Interviewer: This site on a TfoX/Sxy family protein from a Thermoleophilia bacterium mixes greasy side chains with charges of both signs. How does a binder cover the first without clashing with the second? Here is our 80-residue minibinder and its target.

Target: MSPGTGAPEGMRNIGPTTAKWLTEVGIDSPERLRRVGAAEAYRMIKAWRPWDVTLILLWALEGAINDIDWIDVSPERRLELRREVDEVEPD

Starting binder: QSSFEKLRKEIRELIRALESGRPDPEMLKRFRFRLISIYLEYYRLKRSGELSRRERREIKRELSRLRRKLIEWERRLASQ

The predicted pose of the binder on its target:
Amino acid sequence: MSPGTGAPEGMRNIGPTTAKWLTEVGIDSPERLRRVGAAEAYRMIKAWRPWDVTLILLWALEGAINDIDWIDVSPERRLELRREVDEVEPD
Amino acid sequence: QSSFEKLRKEIRELIRALESGRPDPEMLKRFRFRLISIYLEYYRLKRSGELSRRERREIKRELSRLRRKLIEWERRLASQ
Repeated sequence: MSPGTGAPEGMRNIGPTTAKWLTEVGIDSPERLRRVGAAEAYRMIKAWRPWDVTLILLWALEGAINDIDWIDVSPERRLELRREVDEVEPD
Repeated sequence: QSSFEKLRKEIRELIRALESGRPDPEMLKRFRFRLISIYLEYYRLKRSGELSRRERREIKRELSRLRRKLIEWERRLASQ
């Protein structure tokens, strides 16, 4: 495991790379991630790393918050999340 | 004066600071968080319809410049 101390490491779907990205943008605990929410956390990471990020990250963050595998984030929830983040990015 | 002009000015000030001398790691960290804050404010203004298409393109261009300079400095300092 990555040595990312104080990060949301240990959350479902969150490996060392994603934990590092969350820490880089100031989301340094599972409680902070839950408070910020998946869409805002995704936007913050994308602000710093726009070409490293895909929608899989968004599903992973949502799943982590709800303690489910990212693959199990429902199609309806995925659509809601896409609308929330796509309205930020489609310039 | 306008929200667009305030964001552009802030981005350009950060870029000028990175061009004017050698930043230390704490300055780079602070500027990263300022870039994130500027992006989130840009998102809010865009969503509320307060930015024209031209203004949106310019802010994105300036944010890309700022980000590239920060990444370049992080790489330089990491190689020390």

Designer: Its second helix lies across the target's Val25, Arg43, Met44 and Ala47, while its third gathers around the target's Trp48. All structures and binding changes here are computed predictions, not observations.

Interviewer: The starting design is our template, the best so far. What does Y43F do? The binder's Tyr43 rests against the target's Arg43.

Designer: It ranks better and becomes the template. Phenylalanine keeps that contact and reaches the target's Val85 and Asp86, though binder Arg56 loses its salt bridge to target Asp91. Shedding the hydroxyl may let the ring settle more comfortably.

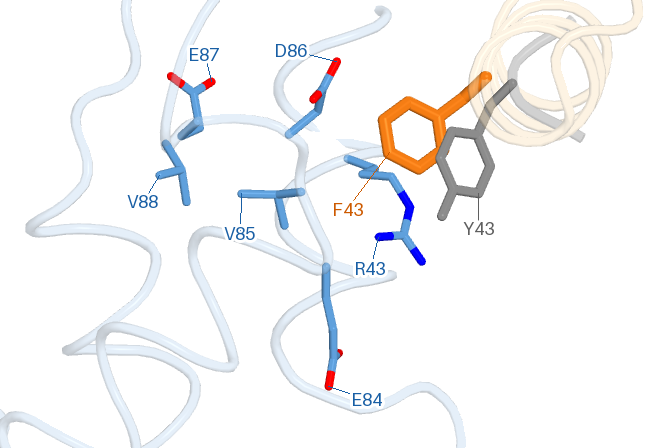
Y43F beside target Arg43, Val85 and Asp86, with the old side chain gray, the new one orange and target residues blue. The close-ups each come from a single predicted structure, whose polar contacts are dashed; the text goes by what most predictions agree on, which may be fewer bonds.

Interviewer: And F33L+L35V+I71S? The original residues touch the target's Val25 and Gly26, Ala47, and Trp48, respectively.

Designer: The variant is far less likely to bind, by the model, which finds no reliable placement. Three nonpolar contacts shrink together, plausibly costing buried surface, but their shares can't be separated.

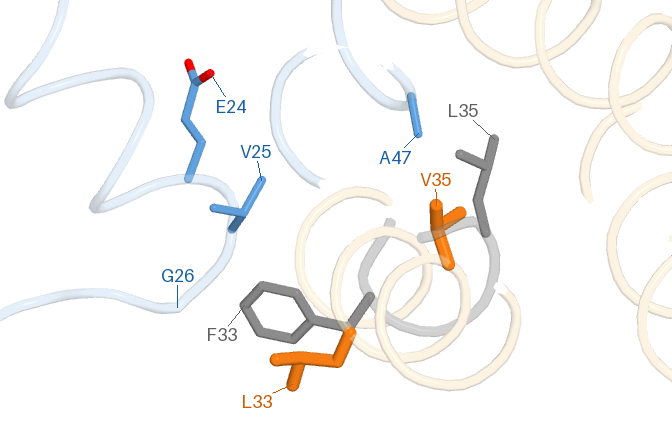
F33L+L35V near target Glu24, Val25, Gly26 and Ala47.

Interviewer: What about R67H? Binder Arg67 hydrogen-bonds to the target's Ala47 backbone and lies against its Trp48 and Pro50.

Designer: The predicted effect is strongly negative, with no dependable complex. Histidine is probably too short to make that bond while covering both rings.

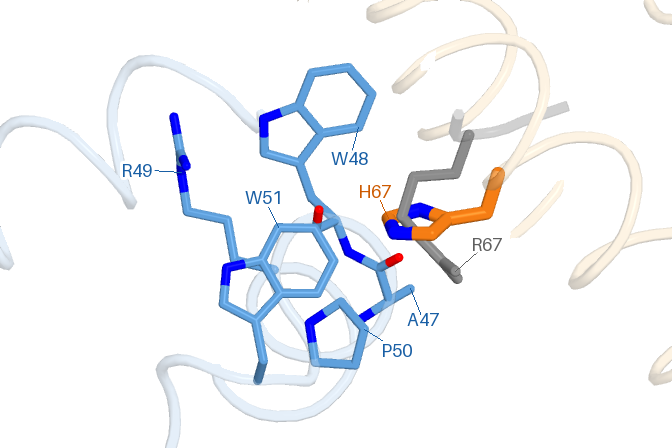
R67H with target residues Ala47 through Trp51.

Interviewer: R44D changes binder Arg44, which has no consistent contact with the target. What happens?

Designer: It ranks far worse, and the binding arrangement becomes uncertain. Contacts don't explain this, although aspartate favors helices less than arginine and reverses the charge.

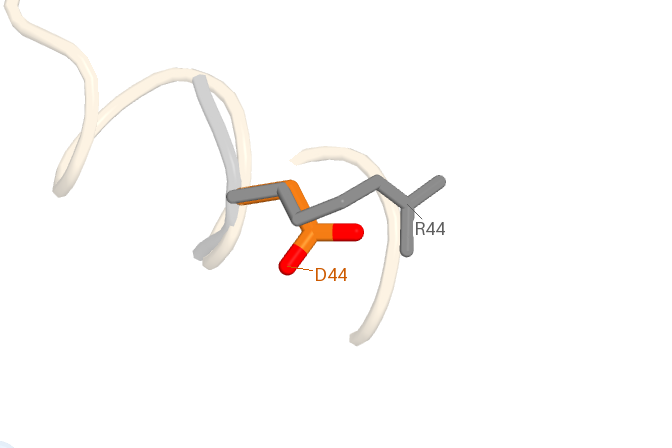
R44D overlaid on the template's pose, with no target residue near enough to draw.

Interviewer: Take L35F+S64D+I71R. Binder Leu35 touches target Ala47, Ile71 touches target Trp48, and Ser64 makes no lasting contact.

Designer: This is expected to be a stronger binder, so all three mutations enter the template. Phe35 spans the target's Ala47 and Trp48. Arg71 lies against Trp48 and hydrogen-bonds to its backbone, despite the like charge of target Arg49 nearby. Asp64 remains uninvolved. Fuller engagement of the tryptophan may explain the gain, but no mutation is isolated.

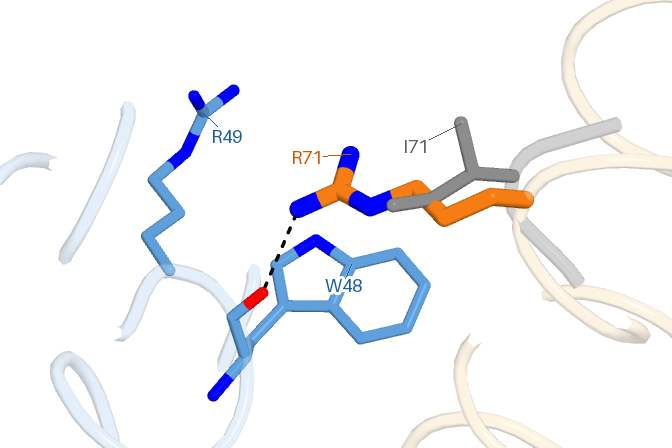
I71R beside target Trp48 and Arg49.

Interviewer: How does F43R+R47Q+R71V fare? In the template, Phe43 touches target Arg43, while Arg47 and Arg71 bond to the backbones of target Arg83 and Trp48.

Designer: It is expected to be a weaker binder. The new arginine bonds to the target's Val85 backbone but sits near the positive target Arg43. Gln47 only grazes target Asp86, and Val71 touches Trp48 without a hydrogen bond. Binder Ile36 and Glu74 pick up Trp48, while Phe35 loses target Ala47 and Leu40 loses target Glu40. Repulsion and the two lost bonds could each contribute.

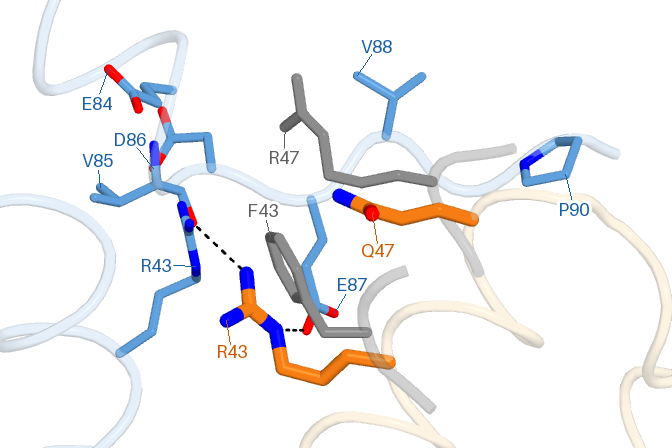
F43R+R47Q near target Arg43 and residues Glu84 through Val88.

Interviewer: What of R32Y+F33L+Y39L? Binder Arg32 bonds to the target's Glu24 backbone and touches its Trp48. Phe33 covers target Val25 and Gly26, and Tyr39 meets target Ala47.

Designer: Binding is much less likely, by the model, and no convincing arrangement emerges. Losing the arginine might suffice, but two aromatic contacts change with it.

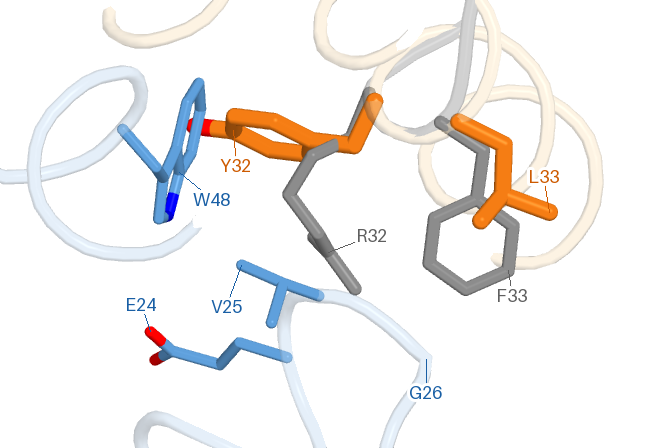
R32Y+F33L overlaid on the template's pose, near target Glu24, Val25, Gly26 and Trp48.

Interviewer: And Y39D+R67M+R71L? Binder Tyr39 touches target Ala47, and the arginines bond to the target backbone at Ala47 and Trp48.

Designer: That ranks far worse, without a trustworthy pose. Methionine and leucine side chains cannot donate those hydrogen bonds, and aspartate brings charge to a nonpolar contact. Any of these could be responsible.

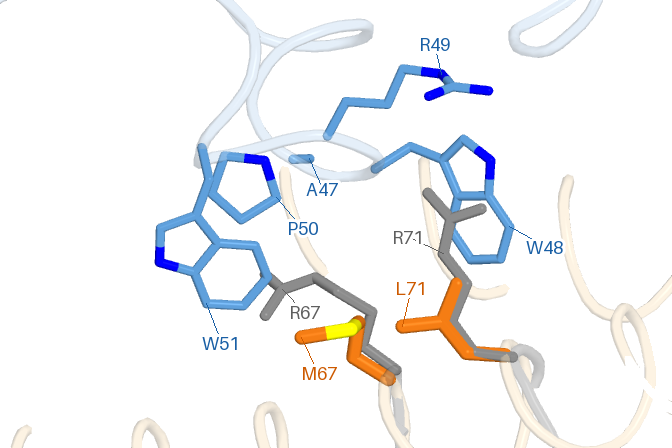
R67M+R71L overlaid on the template's pose, near target Ala47 through Trp51.

Interviewer: What does R44D do on the current template, where binder Arg44 still has no steady partner?

Designer: The predicted effect is negative, though less severe than before. Asp44 forms a salt bridge with target Arg43, so an attractive new pair does not guarantee improvement. The contacts leave the loss unexplained.

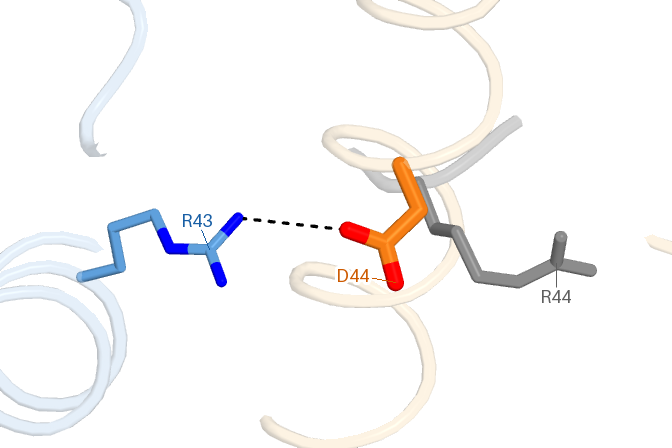
R44D beside target Arg43.

Interviewer: Consider R32H alone, replacing the binder arginine that links the target's Glu24 backbone and Trp48.

Designer: A much weaker binder is expected, and the model cannot place it with confidence. Histidine probably lacks the reach to serve both partners.

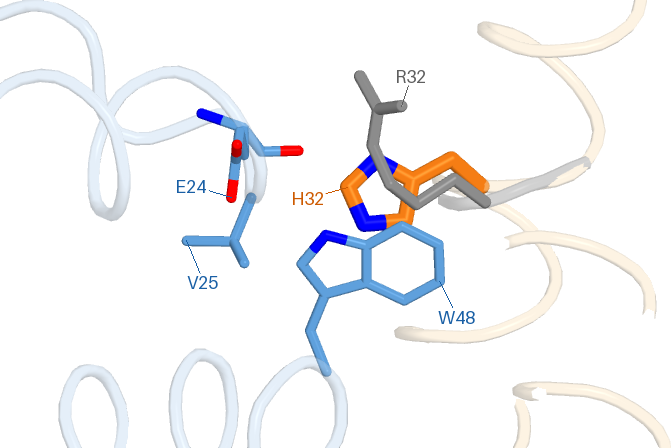
R32H near target Glu24, Val25 and Trp48.

Interviewer: What about F33M, where the binder's ring covers target Val25 and Gly26?

Designer: It ranks about the same, so the template keeps Phe33. Methionine makes both contacts, suggesting that this spot needs nonpolar coverage but not necessarily a ring.

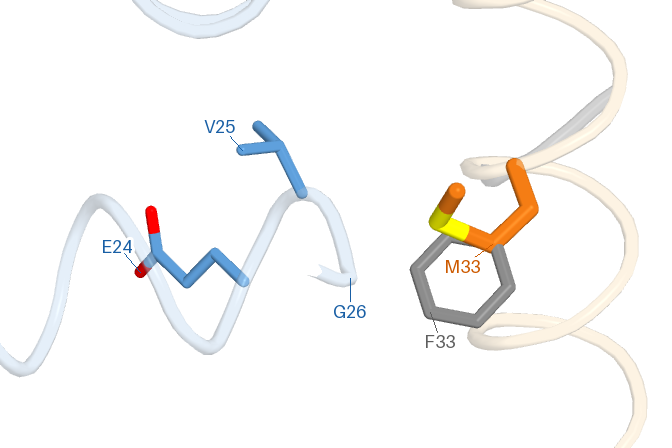
F33M near target Glu24, Val25 and Gly26.

Interviewer: And L40F? Binder Leu40 nestles against the target's Glu40, Arg43 and Met44.

Designer: Here the predicted effect is negative and large. Phenylalanine touches the same three residues, so the contacts alone offer no explanation. Its rigid bulk may fit poorly where leucine sits.

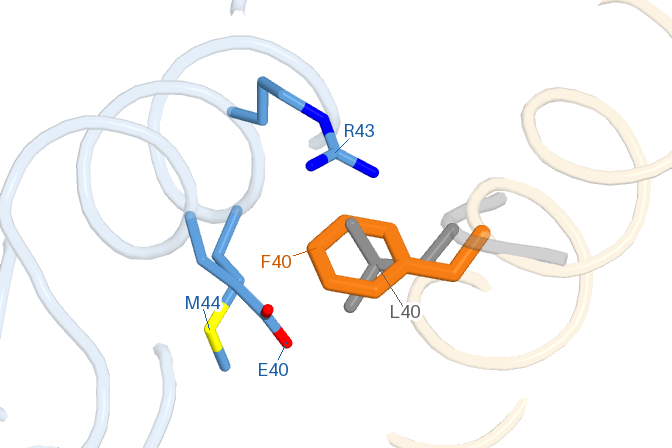
L40F against target Glu40, Arg43 and Met44.

Interviewer: Try R32K+L40E+K46R. Binder Arg32 meets target Glu24 and Trp48, Leu40 has those three neighbors, and Lys46 forms a salt bridge with target Glu87.

Designer: By the model, it is less likely to bind. Lys32 preserves the arginine's contacts. The binder's new Glu40 pairs with target Arg43, but loses target Met44 and approaches the target's own Glu40. Arg46 trades the salt bridge for a bond to the Glu87 backbone, touching that residue and target Val88. I suspect the charge at position 40, though this trial cannot isolate it.

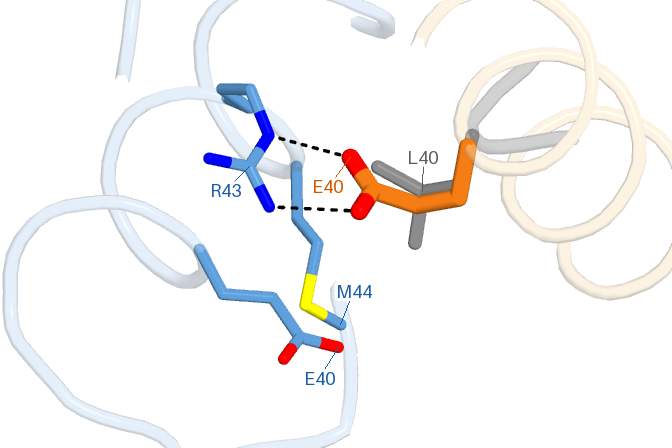
L40E among target Glu40, Arg43 and Met44.

Interviewer: How about F35I+L40M+F43Y? Binder Phe35 covers target Ala47 and Trp48, Leu40 sits by target Glu40, Arg43 and Met44, and Phe43 also touches that arginine.

Designer: It ranks far worse, with no credible docking. It removes both phenylalanines gained earlier and alters the leucine, so several small misfits may add up.

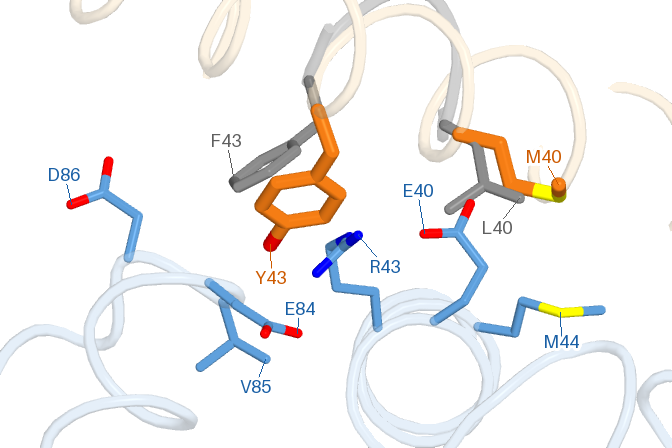
F43Y+L40M near target Glu40, Arg43, Met44 and Glu84 through Asp86.

Interviewer: D24S alters binder Asp24, a loop residue without stable target contacts. What follows?

Designer: The predicted effect is neutral, and the template stays. Serine also makes no regular contact, which presumably explains the indifference.

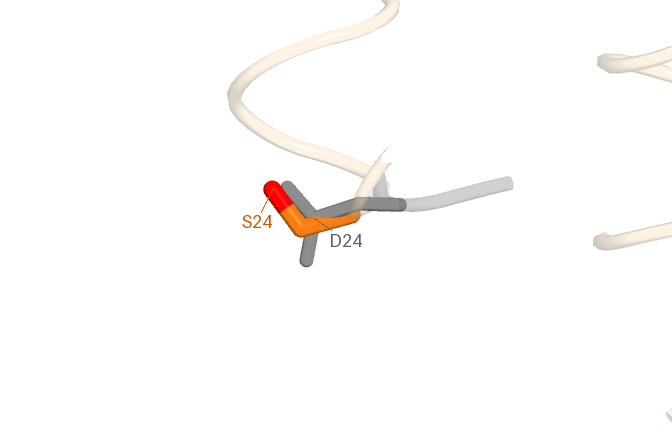
D24S, with no target residue close enough to show.

Interviewer: And K69L? Binder Lys69, on the third helix, has no persistent target partner.

Designer: The ranking hardly moves, so it isn't adopted. Leucine finds no partner either, and added hydrophobicity probably offers little away from the interface.

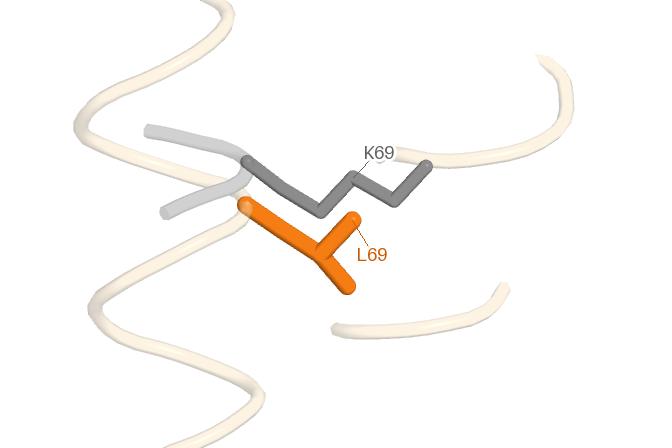
K69L, with no target residue within drawing range.

Interviewer: Which design comes out best overall?

Designer: The one carrying L35F+Y43F+S64D+I71R. It is expected to be a stronger binder than the start, and its interface is modelled with confidence.

Final binder: QSSFEKLRKEIRELIRALESGRPDPEMLKRFRFRFISIYLEYFRLKRSGELSRRERREIKRELDRLRRKLREWERRLASQ

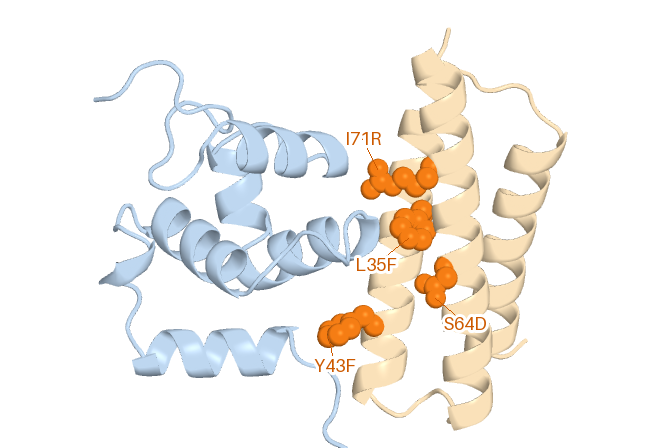
The final complex, with the target pale blue, the binder pale orange and side chains that differ from the start as orange spheres.

Interviewer: So what does this target want from a binder?

Designer: The predictions favor surrounding the target's Trp48 with binder Phe35, Leu70 and arginines at 32, 67 and 71, whose long side chains both touch the ring and hydrogen-bond to target backbone. Single mutations support arginine over histidine at 32 and 67, while the evidence for 35 and 71 comes from combinations.

Along the second helix, they favor nonpolar coverage: phenylalanine or methionine at 33, leucine at 40 and phenylalanine at 43, with Ile36 and Tyr39 completing the surface. Binder Lys46 and Arg47 add polar links to target Glu87 and the Arg83 backbone.

They argue against shortening the backbone-bonding arginines, putting phenylalanine at 40 or aspartate at 44 and, less certainly, placing charges at 40 or 43. Both variants that gain a salt bridge to target Arg43 rank worse, so preserving the fit looks safer than chasing that charge.